Mutating a nanobody against a cyclic nucleotide-binding domain protein

The target is a cyclic nucleotide-binding domain-containing protein from Echinostomatoidea: MNGAVLKEYDYEPENNDNNTLYKAGKPSFTATLILQGHILVELSAEQLQFEAGAFMFFGETIFASINNLLPKLPLNWNITELLEIVGDAISFVPDYTVTLQSTVQCLEITGEHYLVARYLTECIMREPSPDTNAWLGQSNYFLEAWEARHNTNIGTAVKTNHFQRELVDPTVHDDP

The starting binder is a nanobody, numbered sequentially along its chain: EVQLVESGGGLVQAGGSLRLSCVASGITIGNNIMAWYRQPPGNERDWVATISRRAAAYADSVKGRFTVSRDNAKNTLYLQMNSLEPEDTATYYCWDIDNSIWGQGTLVTVSS

Nothing here is measured in a laboratory: the structures are computed, and each effect is judged by how a structure prediction model rates the interface.

Round 1 combines Ser52Tyr in the binder's CDR2 with Ile97Arg in CDR3, and the variant is predicted to bind much worse. Ser52 originally lies against target Ile85 and hydrogen bonds to its backbone, while Ile97 touches target Lys72 and bonds to it through the main chain. The variant cannot be placed reliably on the target. Tyrosine may be too large, or arginine may repel the lysine, so the starting sequence remains the working design.

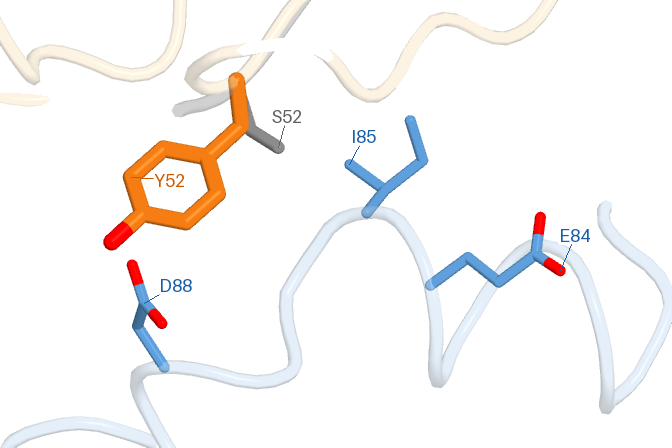
Ser52Tyr overlaid on the earlier pose near target Glu84, Ile85 and Asp88, with the old side chain gray, the new one orange and target residues blue. Only one of the repeated predictions is pictured each time, with dashes for its possible hydrogen bonds; the text counts only contacts that most of the models share.

Round 2 tries Ala55Gly in CDR2, which the calculation disfavors. The alanine rests on target Glu84, whereas glycine hardly reaches it, and binder Trp95 also loses contact with target Lys72. Removing the methyl group probably costs some packing and loosens the loop.

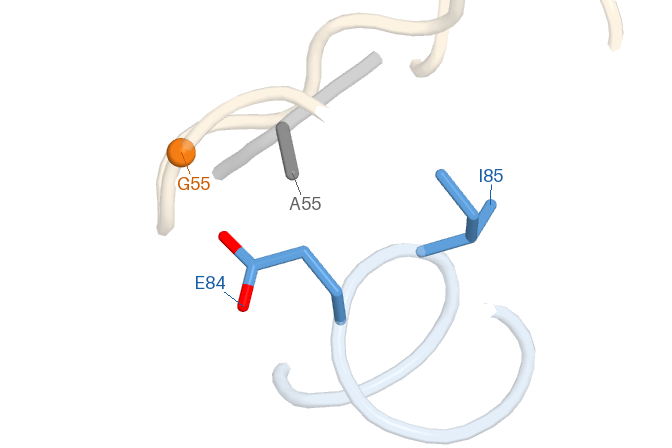
Ala55Gly beside target Glu84 and Ile85.

In round 3, Arg53Tyr is predicted to bind worse. This CDR2 arginine forms a salt bridge with target Asp88, and with tyrosine the model finds no dependable arrangement. A neutral ring cannot supply the complementary charge, which is the likely cost.

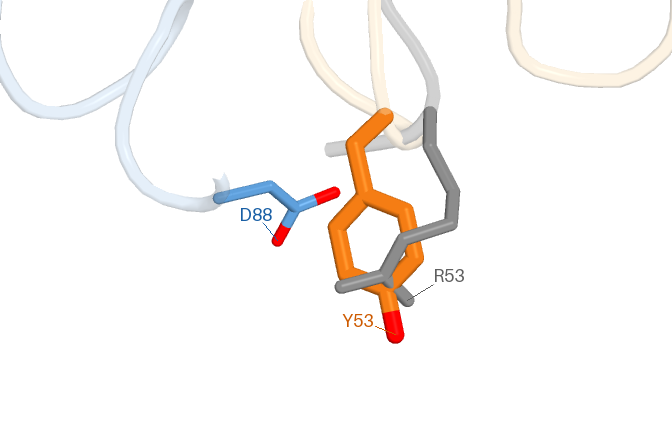
Arg53Tyr overlaid on the earlier pose near target Asp88.

Round 4 makes Trp95Glu in CDR3, and predicted binding is about the same. The tryptophan lies against target Lys72, while the glutamate makes no lasting contact with the target despite its opposite charge to lysine. The ring seems dispensable in this setting, but with nothing gained, Trp95 stays.

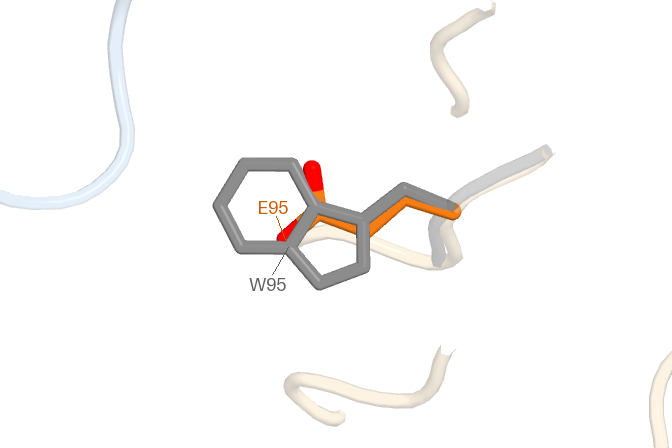
Trp95Glu, with the old binder overlaid on the new pose and no target residue close enough to draw.

Round 5 pairs Ser52Asp with Asp98Gly in CDR3, a combination the calculation strongly disfavors. Binder Asp98 only grazes target Lys72, whereas Ser52 has its hydrogen bond and packing at target Ile85. The variant has no trustworthy pose. An acid may sit poorly beside hydrophobic Ile85 and acidic Glu84, although the glycine could also contribute.

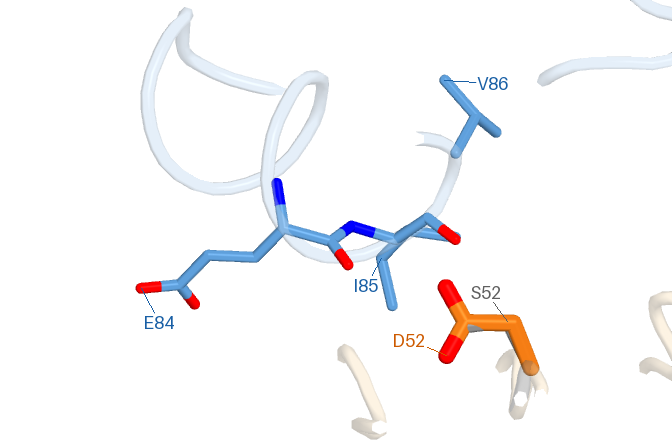
Ser52Asp overlaid on the earlier pose near target Glu84, Ile85 and Val86.

Round 6 brings Arg54Asp and Asp98Arg, and predicted binding is much worse. Arg54, in CDR2, hydrogen bonds to the backbone of target Glu84, lies over Gly87 and Asp88, and forms a salt bridge with Asp88. No convincing complex emerges after the swap. Both reversals could set like charges together, binder Asp54 by target Asp88 and binder Arg98 by target Lys72.

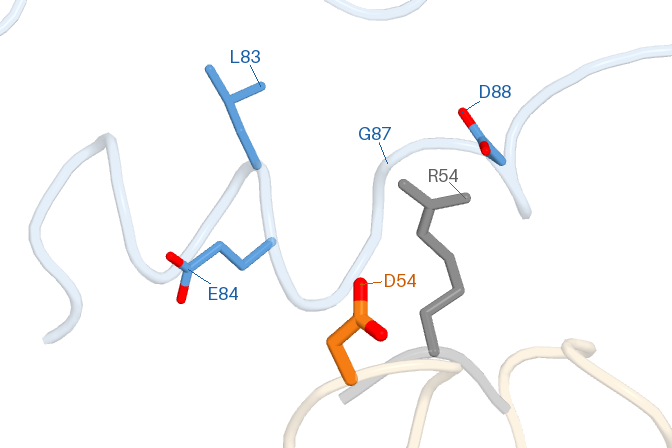
Arg54Asp among target Leu83, Glu84, Gly87 and Asp88.

With Ser100Tyr in round 7, the binder is predicted to bind much worse. The CDR3 serine hydrogen bonds to target Lys72, and the tyrosine variant has no well-defined placement. Both side chains carry a hydroxyl, so the bulk and longer reach of tyrosine are the probable difficulty.

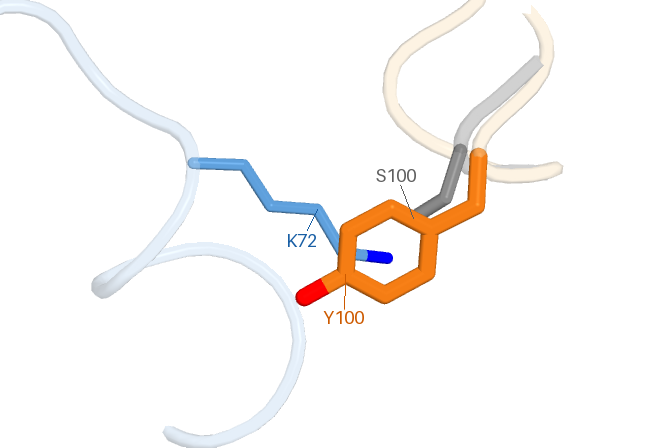
Ser100Tyr overlaid on the earlier pose near target Lys72.

Round 8 joins Thr50Phe in CDR2 with Trp95Asp, and the calculation rates the pair about level with the working design. Thr50 touches target Trp77, and phenylalanine extends that contact to Leu73 and Pro74. Binder Ser52 gains a hydrogen bond to the backbone of target Glu84. However, Asp95 keeps no stable contact, and binder Trp47 leaves target Trp77. Binder Arg54 packs less on target Asp88, and binder Lys63 loses its salt bridge to target Glu81. Gains and losses may cancel, and neither mutation is kept.

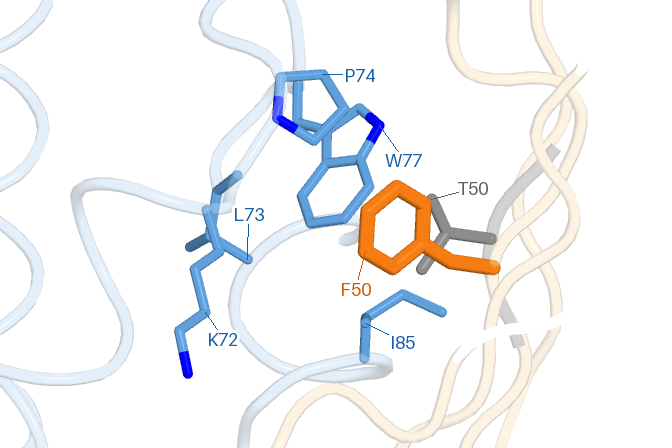
Thr50Phe with target Lys72, Leu73, Pro74, Trp77 and Ile85.

In round 9, Arg54His with Ser100Ala is heavily disfavored by the calculation. Histidine is shorter than arginine and mostly neutral, making it a poor substitute opposite target Asp88. Alanine lacks the hydroxyl that bonds to target Lys72. The pose becomes uncertain, and either loss could be responsible.

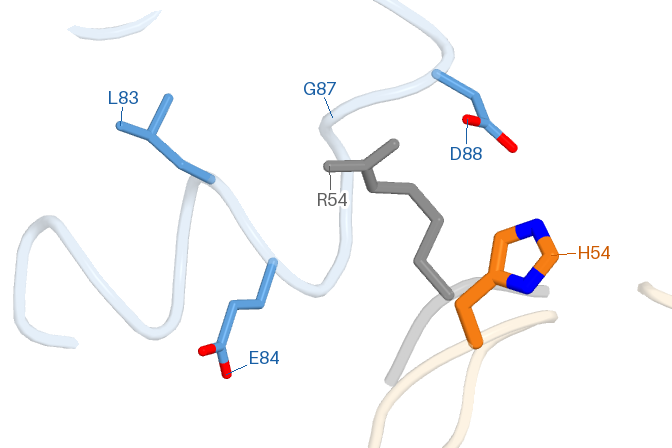
Arg54His among target Leu83, Glu84, Gly87 and Asp88.

Round 10 tests Ser52Pro with Asp98Gly, and the result is predicted to bind far worse, with no reliable pose. Proline has no donor for the hydrogen bond to target Ile85, and it constrains the loop backbone. Since Asp98Gly is present here as in round 5, the effect cannot be assigned to position 52 alone.

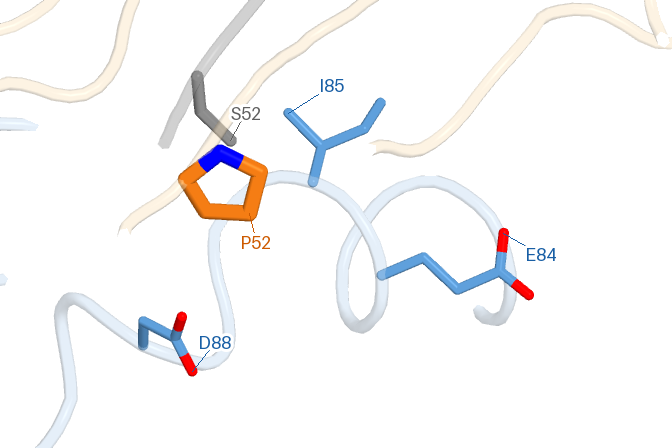
Ser52Pro near target Glu84, Ile85 and Asp88.

Round 11 introduces Ala55Arg, which the calculation strongly disfavors. Arginine might seem a natural partner for target Glu84, but the alanine's contact gives way to a complex the model cannot settle. The position probably lies too close to the target helix for a long side chain.

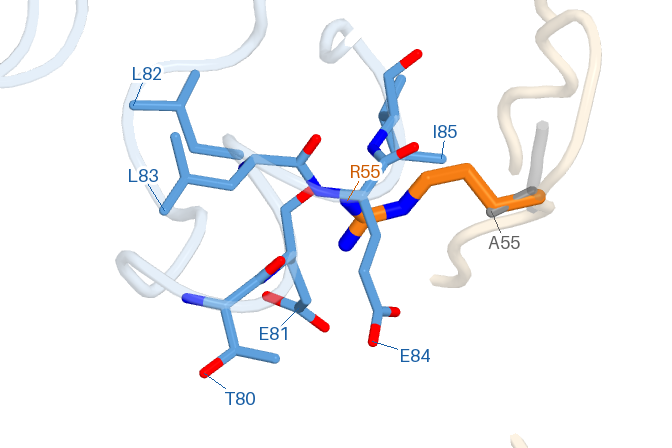
Ala55Arg overlaid on the earlier pose beside target Thr80 through Ile85.

Ser52Val, in round 12, is predicted to bind much worse. Valine could in principle pack on target Ile85, but it is branched and cannot make serine's side-chain hydrogen bond, and no credible pose results. This single mutation shows that position 52 is sensitive in itself, probably needing both small size and a hydroxyl.

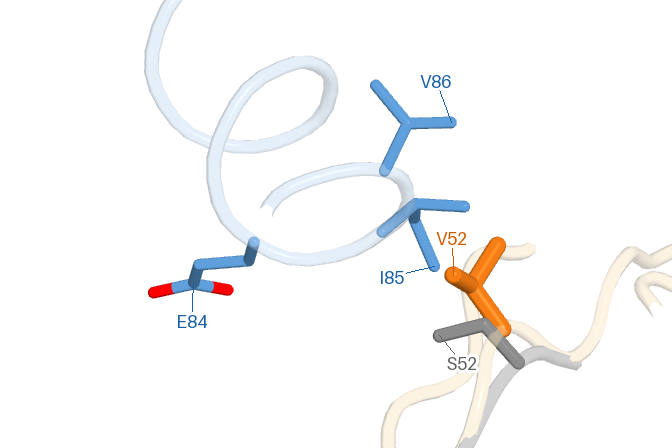
Ser52Val overlaid on the earlier pose near target Glu84, Ile85 and Val86.

Round 13 combines Ser52Asp with Ala57Val in CDR2, and predicted binding is again far worse. Ala57 lies against target Trp77 and Ile85, next to the serine's contact, and the variant cannot be positioned with confidence. Because every replacement of Ser52 so far has gone this way, the round says little about valine at 57.

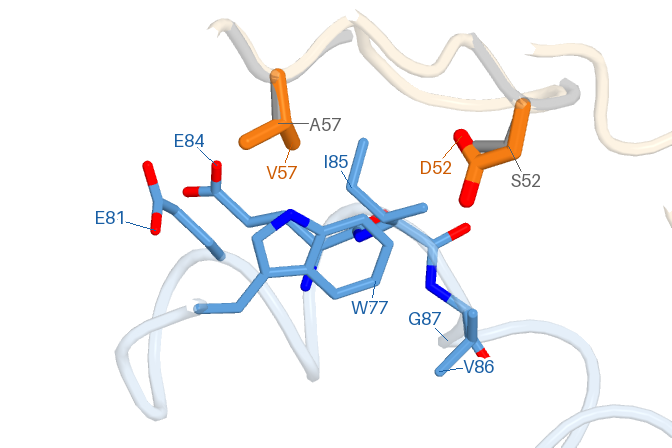
Ala57Val and Ser52Asp overlaid on the earlier pose near target Trp77, Glu81 and Glu84 through Gly87.

Round 14 makes Ser100Asp, and the variant is predicted to bind better. The serine's hydrogen bond to target Lys72 becomes a packing contact, and binder Lys63, in the framework, loses its salt bridge to target Glu81. These contacts alone do not explain the gain. A compact negative side chain near the lysine may help electrostatically, though no salt bridge appears. Asp100 enters the working design.

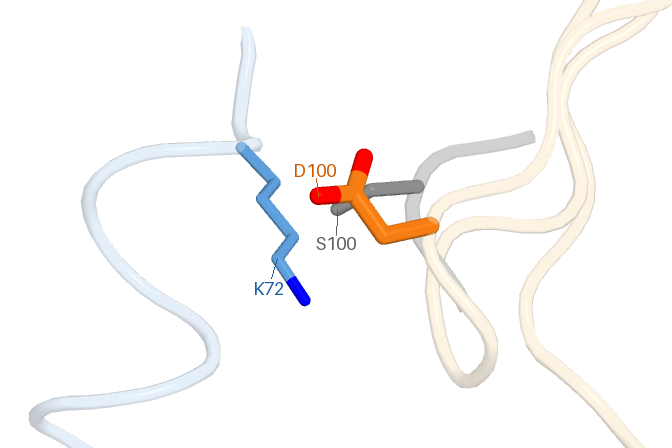
Ser100Asp beside target Lys72.

In round 15, Ala55Gly with Ala57Leu is favored by the calculation. Leucine keeps the alanine's contacts with target Trp77 and Ile85 and also reaches Glu81, while Gly55 only brushes Glu84 and Ile85. Binder Ile33 and Thr50 now meet target Ile85 too, and Ser52 hydrogen bonds to the backbone of target Glu84. Fuller hydrophobic packing is a plausible reason. Ala55Gly alone was disfavored in round 2, which points toward leucine, but leucine is untested alone and the two may cooperate. Both join the working design.

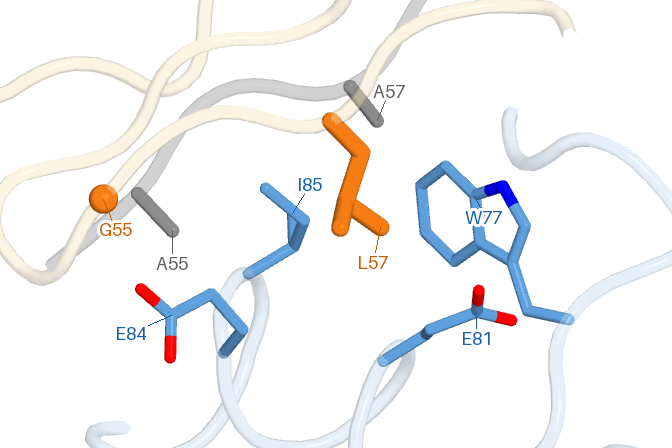
Ala57Leu and Ala55Gly with target Trp77, Glu81, Glu84 and Ile85.

Round 16 tries Ser52Ile with Arg54Ser, and the pair is predicted to bind much worse. In the working design, these positions hydrogen bond to the backbone of target Glu84 and Leu83, respectively, and Arg54 still pairs with target Asp88. The variant has no dependable pose, presumably because isoleucine lacks the hydroxyl and serine lacks arginine's reach and charge.

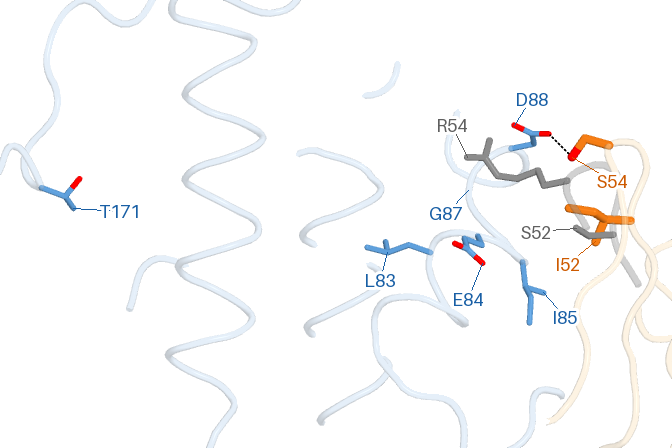
Arg54Ser and Ser52Ile with target Leu83, Glu84, Ile85, Gly87, Asp88 and Thr171.

Round 17 makes Trp95Asp, which the calculation disfavors. The ring's contact with target Lys72 disappears and aspartate finds no consistent partner, although binder Arg54 gains packing on target Asp88. Acids at 95 left the prediction about unchanged in rounds 4 and 8, so the tryptophan's value may depend on the acid chosen and on the other mutations present. Trp95 stays.

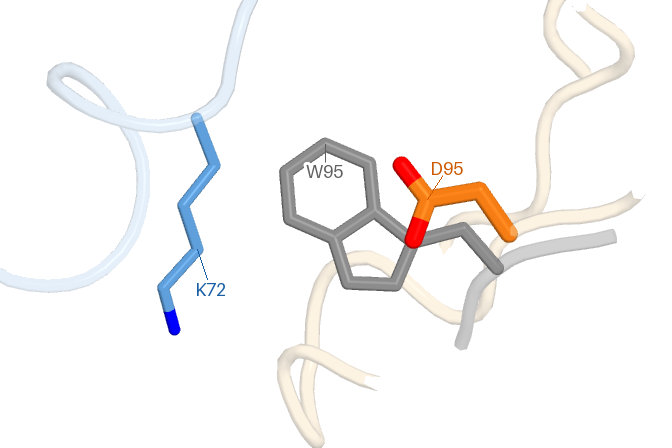
Trp95Asp near target Lys72.

The best design overall comes from round 15 and carries Ala55Gly, Ala57Leu and Ser100Asp. It is predicted to bind much better than the start, with moderate confidence in the modelled interface. Its sequence is: EVQLVESGGGLVQAGGSLRLSCVASGITIGNNIMAWYRQPPGNERDWVATISRRGALYADSVKGRFTVSRDNAKNTLYLQMNSLEPEDTATYYCWDIDNDIWGQGTLVTVSS

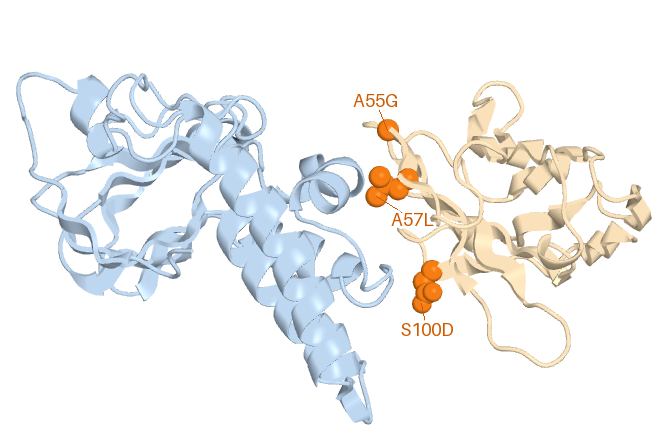
The whole final complex, with the target pale blue, the binder pale orange and the side chains that differ from the start as orange spheres.

Against the target's helical stretch from Leu83 to Asp88, the predictions favor a small hydrogen bond donor at binder position 52 and long positive side chains at 53 and 54 facing Asp88. Around target Leu69, Pro74, Trp77 and Ile85, they favor a largely hydrophobic surface made of binder Ile33 in CDR1, Trp47 in the framework, Thr50 and Leu57. Position 55 should stay small, with glycine favored only alongside Leu57. At the target's loop residue Lys72, they favor a compact acid at binder position 100, with Trp95 and Ile97 retained for packing. The changes to avoid are replacing Ser52, removing the positive charges opposite target Asp88, and placing bulky side chains at 55 or 100.